The target was the transcription activator, effector binding protein, from Roseivivax marinus.

Target sequence: MDLTLRHQPTQPYLALPVVCPWDAVAIATSVSAAFADLARRLASTGITPEGPPVAIYHRMDSGQFRASCARPVSEEDAEAAPDGLQVGVLPGGEVARMLHVGTYDRLPETHHALDTALRAEGREPGQPVWEVYLDDPARVPADRLRTEVVRPVGAAPATHTKNAT

Starting binder: NEGDEGDEEDEEDEFYKKMKIVHIAIFAIFIVRAAEKAAKEAENDEELEELIEKIIERYFGDRLDPDEKKEAKKVMKKLFKANR

Every structure and outcome here was computed, and none was measured in an experiment.

The first candidate, Ala25→Tyr/Ile29→Leu/Ala34→Leu/Phe60→Tyr, lost a great deal of predicted affinity relative to the starting design. It could not be placed reliably on the target. In the binder's first helix, Ala25 had sat against target Ala24, Ile27 and Ala28, so a tyrosine there may have been too bulky, although no mutation was tested alone.

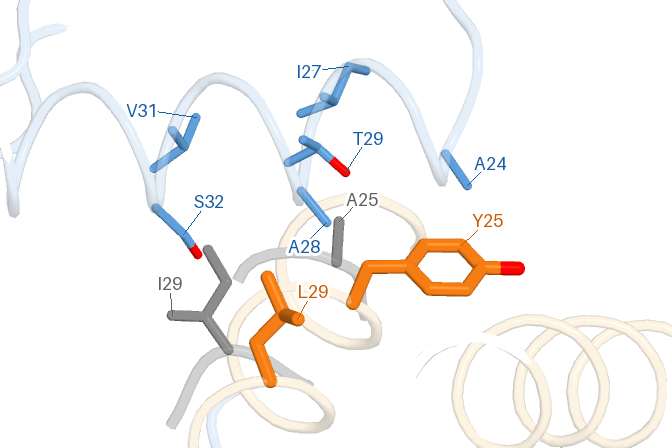
Ile29→Leu and Ala25→Tyr near target Ala24, Ile27, Ala28 and Val31, with old side chains gray, new ones orange and target residues blue. In every panel, a dashed line is a polar contact in that particular model; the description keeps to bonds found in a majority of the models.

With Phe15→Ile/Lys18→Tyr/Ile26→Leu/Phe30→Leu, the binder was predicted to bind far worse. No trustworthy complex emerged to show why. The original residues had touched target Met60, Trp22, Tyr104 and Pro137, and the replacements, though largely hydrophobic, may have fitted those surfaces poorly.

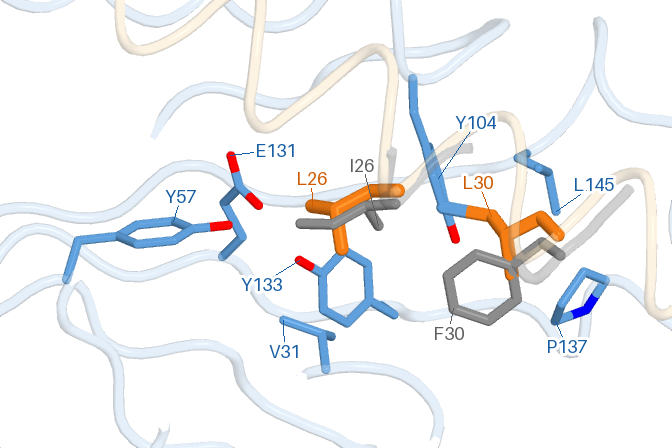
Ile26→Leu and Phe30→Leu near target Tyr104, Tyr133 and Pro137.

Compared with the starting design, Phe15→Leu/Lys18→Gln/Phe27→Glu/Glu71→Lys came out far worse in the prediction. Binder Phe27 had rested on target Thr103, Tyr104 and Ala142. Glutamate there hydrogen-bonded to the target backbone but brought a negative charge close to target Asp105, a plausible penalty. Binder position 15 also lost its hold on target Met60.

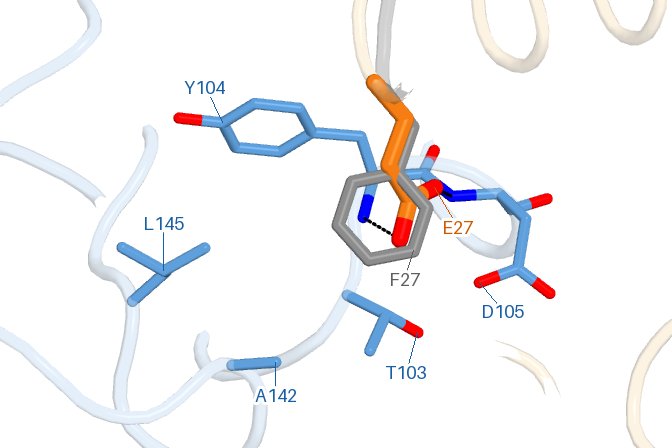
Phe27→Glu beside target Thr103, Tyr104 and Asp105.

When Lys20→His/Phe60→Gly was made, binding was expected to be much poorer. Binder His20 only grazed target Pro108, and Gly60, in the second helix, lost the contact with target Asp105. The unchanged binder Phe27 also left target Thr103, Tyr104 and Ala142, suggesting that one or both replaced side chains had helped to position it.

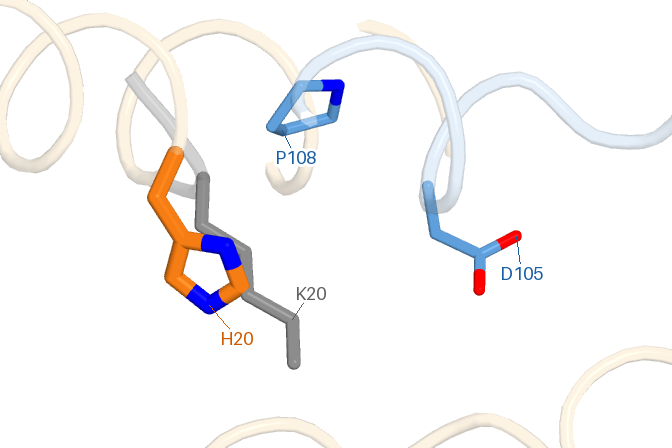
Lys20→His beside target Asp105 and Pro108.

The Ile26→Trp/Ile29→Thr/Phe30→Val/Lys74→Phe candidate showed much poorer modelled binding. Binder Trp26 gained a hydrogen bond to target Tyr133, but the smaller, polar Thr29 no longer reached target Val31 and Ser32, and Phe74 lost target Val25. The new bond evidently did not offset the other changes.

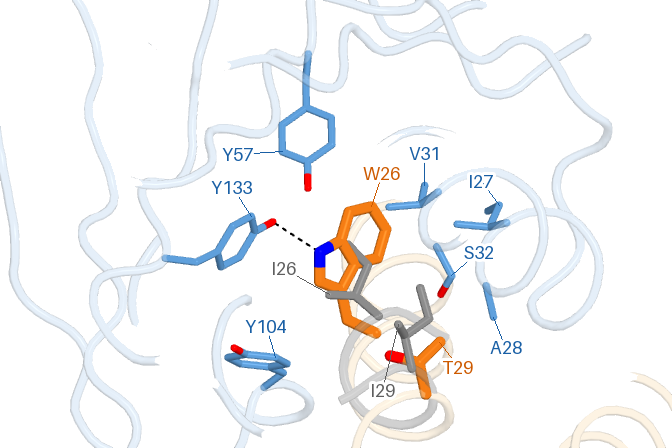
Ile26→Trp and Ile29→Thr among target Ala28, Val31, Tyr104 and Tyr133.

According to the prediction, Ala25→Val/Ala34→Leu/Val75→Ala/Leu79→Ser made the binder far worse at holding the target. Its placement became uncertain. Binder Ala25 and Val75 had both lain against the target helix carrying Ala24, so enlarging one while shrinking the other may have spoiled a close fit.

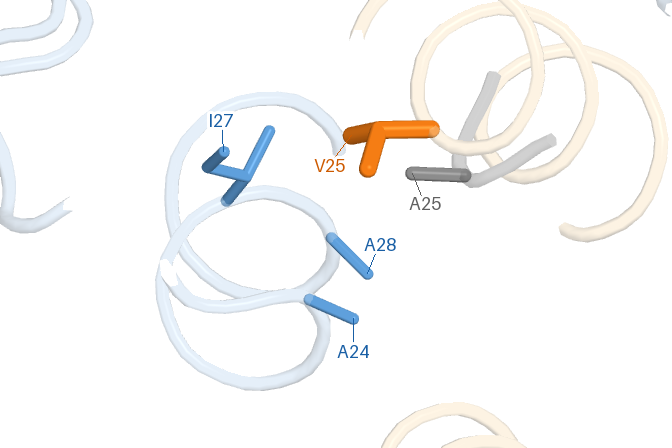
Ala25→Val against target Ala24, Ile27 and Ala28.

The Phe15→Ile/Ile21→Leu/Ile29→Leu/Val75→Ile candidate suffered a large loss of predicted affinity. Binder Ile15 lost target Met60, Leu21 and Leu29 only brushed the target, and Met19 shifted from target Pro108 and His111 to Trp22, Tyr57 and Phe65. Every swap kept a hydrophobic side chain, so shape was the likely difficulty.

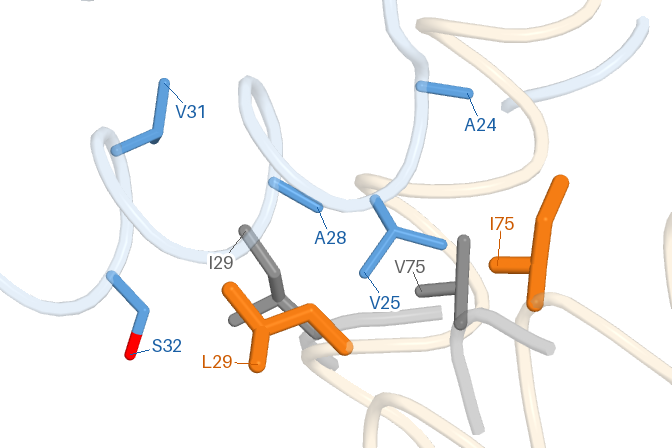
Ile29→Leu and Val75→Ile near target Ala24, Val25, Ala28 and Ser32.

As for Phe27→Tyr/Tyr59→Met/Phe60→Met/Arg63→Met, it was computed to bind far worse. The complex was too uncertain to read new contacts from. Arg63, in a binder loop, had formed a salt bridge with target Asp105 and a hydrogen bond to target Thr103. Methionine could not replace that chemistry, which was one possible cause among several.

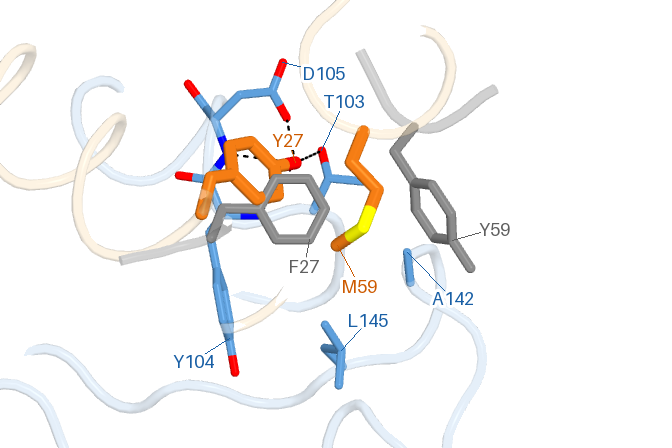
Phe27→Tyr and Tyr59→Met near target Thr103, Tyr104 and Ala142.

Set against the starting design, Met19→Leu/Ile21→Leu was predicted to bind better. Binder Leu19 kept target Pro108 and His111 and added Met60, while position 21 extended from target Ala24 to Trp22 and Asp23. Broader packing by the first helix probably explained the gain. Ile21→Leu had also appeared in a losing candidate, a reminder that a group's outcome need not apply to each member. Both leucines were carried forward in the best design so far.

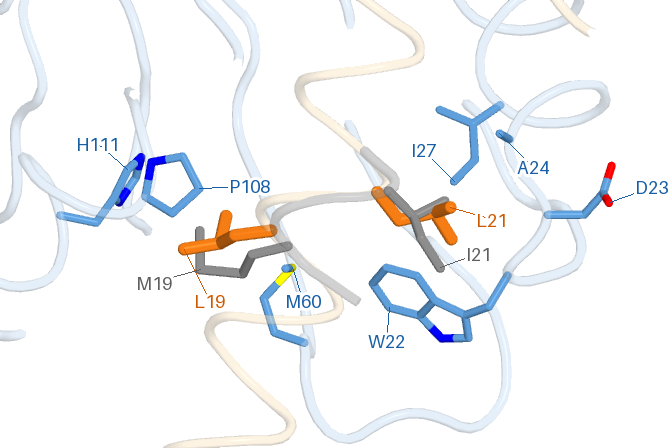
Met19→Leu and Ile21→Leu among target Trp22, Ala24, Met60, Pro108 and His111.

With Ile29→Met/Phe30→Gln/Phe60→Ile/Lys78→Gln added to that design, binding was expected to be much poorer. Binder Met29 kept the same partners, and Gln30 hydrogen-bonded to the backbone of target Tyr104. However, binder Ile60, Gln78 and Leu19 lost target Asp105, Thr29 and Pro108, respectively. These losses, or the missing ring at position 30, may have outweighed the new bond.

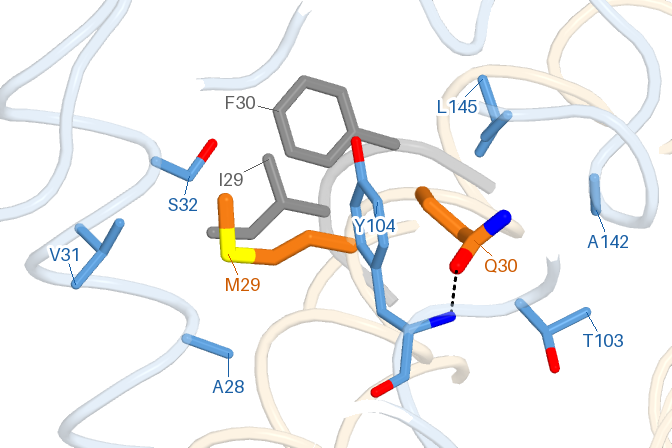
Phe30→Gln and Ile29→Met near target Ala28, Val31, Tyr104 and Leu145.

The Tyr16→Leu/Phe27→Val candidate showed far weaker predicted binding. In the best design so far, binder Tyr16 lay against target His111 and His112 and hydrogen-bonded to Asp115. Leucine kept the histidine contacts but had no hydroxyl for that bond. Binder Val27 held target Tyr104 but lost Thr103, so removing either aromatic side chain could have mattered.

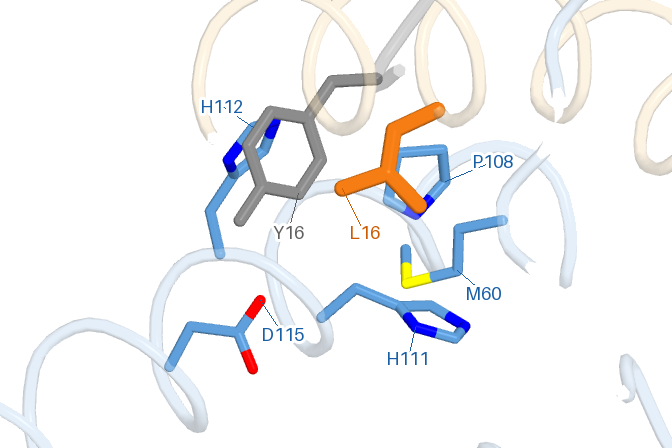
Tyr16→Leu beside target His111, His112 and Asp115.

In the model, Glu12→Trp/Tyr16→Ser/Val22→Tyr/Phe30→His left the binder much less able to hold the target. Binder Tyr22 gained a hydrogen bond to target Tyr133. But the salt bridge from binder Glu12 to target Arg119 disappeared, Ser16 lost the tyrosine's contacts, and His30 lost target Tyr104. The damage was too widespread to assign to one mutation.

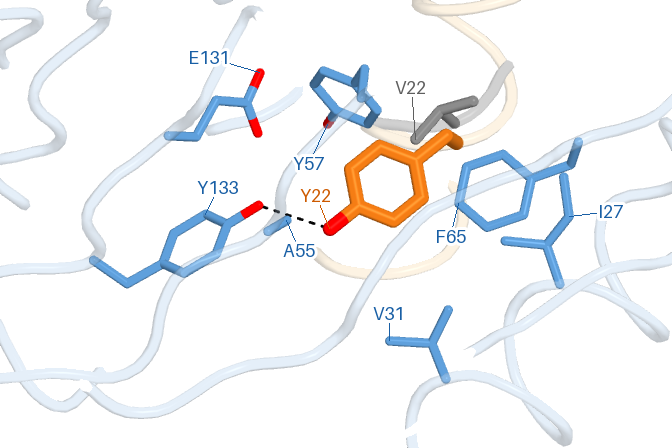
Val22→Tyr among target Ile27, Val31, Tyr57, Phe65 and Tyr133.

The Val22→Ile/His23→Ser/Phe30→Tyr/Glu71→Asn candidate gained predicted affinity. Binder Ile22, slightly larger than valine, stayed against target Trp22, Tyr57 and Phe65 and also reached Met60. Binder Tyr30 kept target Tyr104 and Pro137, added Ala142 and Leu145, and hydrogen-bonded to the backbone of Val140 and Ala142, as its new hydroxyl allowed.

In the binder's third helix, neutral Asn71 touched target Ala24 and removed a negative charge near target Asp23. Binder Ser23 gave up histidine's hydrogen bond to target Glu131 and lay against Asp105 and Pro108. Fuller packing, backbone bonds and reduced repulsion may all have contributed, but none was isolated. All four mutations were carried forward in the best design so far.

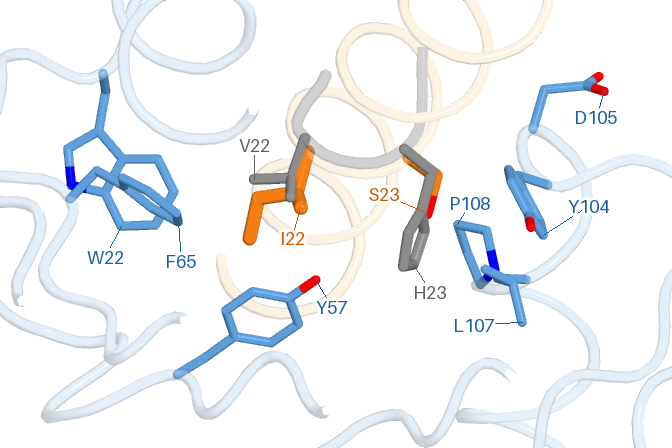
His23→Ser and Val22→Ile near target Trp22, Tyr57, Phe65, Asp105 and Pro108.

With Asn1→Ser/Gly3→Val, the binder was predicted to bind about as well as before. Both positions lay in its N-terminal loop and had no lasting contact with the target in either form. The mutations were not kept.

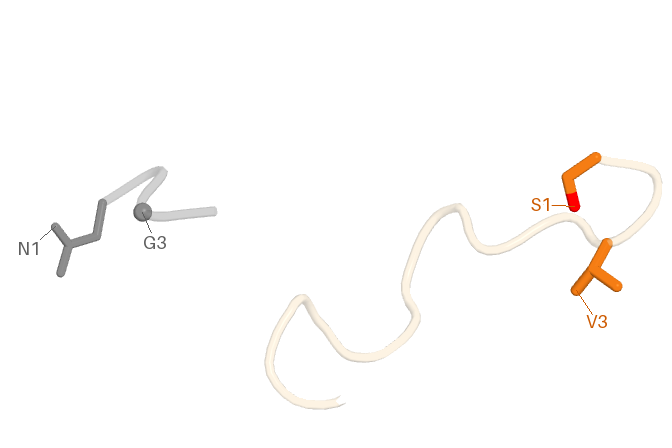
Asn1→Ser and Gly3→Val, with the old binder overlaid on the new pose and no target residue near enough to draw.

Relative to the best design so far, Lys20→Tyr/Phe27→Trp was far worse in computed binding. Both positions kept their target partners, yet binder Tyr30 lost its backbone hydrogen bonds to target Val140 and Ala142, and binder Leu19 lost target Pro108. The bulkier rings may have nudged the helix out of place.

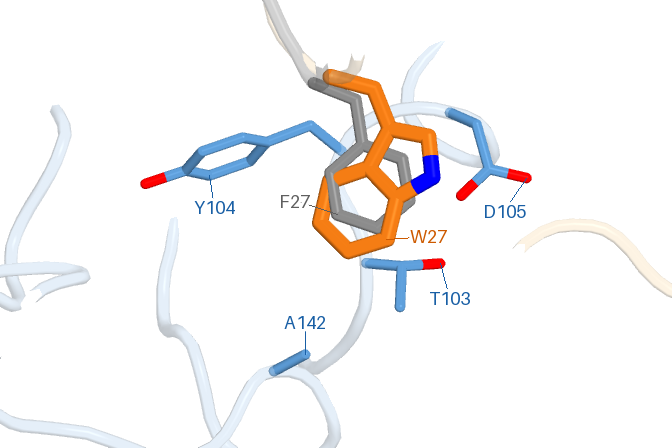
Phe27→Trp beside target Thr103, Tyr104, Asp105 and Ala142.

When Phe15→Asn/Lys20→Ile/Tyr59→Lys/Lys74→Val was made, binding was expected to be much poorer. Binder Phe15 had rested on target Met60 and Val129, whereas polar Asn15 made only glancing contact. Binder Lys59 lost target Ala142, and Tyr16 lost its hydrogen bond to target Asp115. The loss of aromatic packing was a plausible contributor.

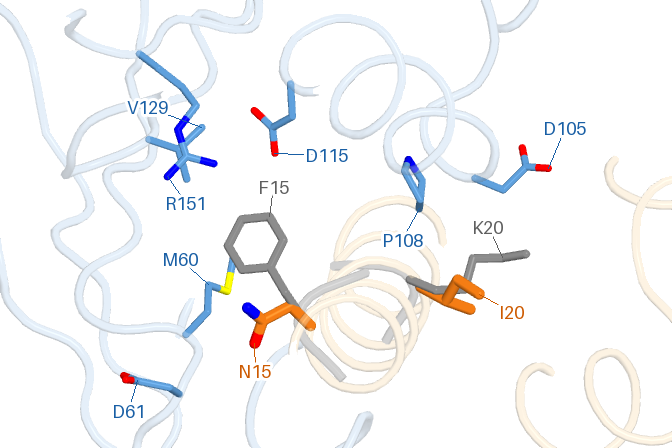
Phe15→Asn and Lys20→Ile near target Met60, Pro108 and Val129.

The best design overall carried Met19→Leu/Ile21→Leu/Val22→Ile/His23→Ser/Phe30→Tyr/Glu71→Asn. It was predicted to bind better than the starting design, with a confidently modelled interface.

Final binder: NEGDEGDEEDEEDEFYKKLKLISIAIFAIYIVRAAEKAAKEAENDEELEELIEKIIERYFGDRLDPDEKKNAKKVMKKLFKANR

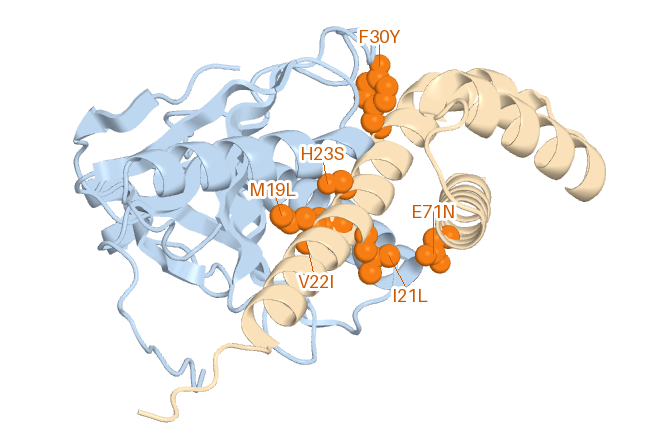
The final complex, with the target pale blue, the binder pale orange and side chains that differ from the start as orange spheres.

The predictions favored a binder whose first helix carried most of the interface. They favored medium-sized aliphatic side chains at binder positions 19, 21 and 22, around target Trp22, Met60 and Pro108, and a tyrosine at 30 that could both pack and bond to the target backbone. Small Ala25, branched Ile26 and Ile29, and aromatic rings at binder positions 15, 16, 27, 59 and 60 were all retained. Polar support came from binder Glu12, Tyr16 and Arg63, paired with target Arg119, Asp115 and Asp105, respectively, alongside a small serine at binder position 23 and a neutral residue at 71.

The predictions disfavored candidates that enlarged binder Ala25, replaced Ile29 or Phe27, stripped away those aromatic rings, or set a negative charge beside target Asp105. Because mutations always came in groups, these preferences remained inferences, but a new hydrogen bond repeatedly failed to rescue a candidate that lost packing elsewhere.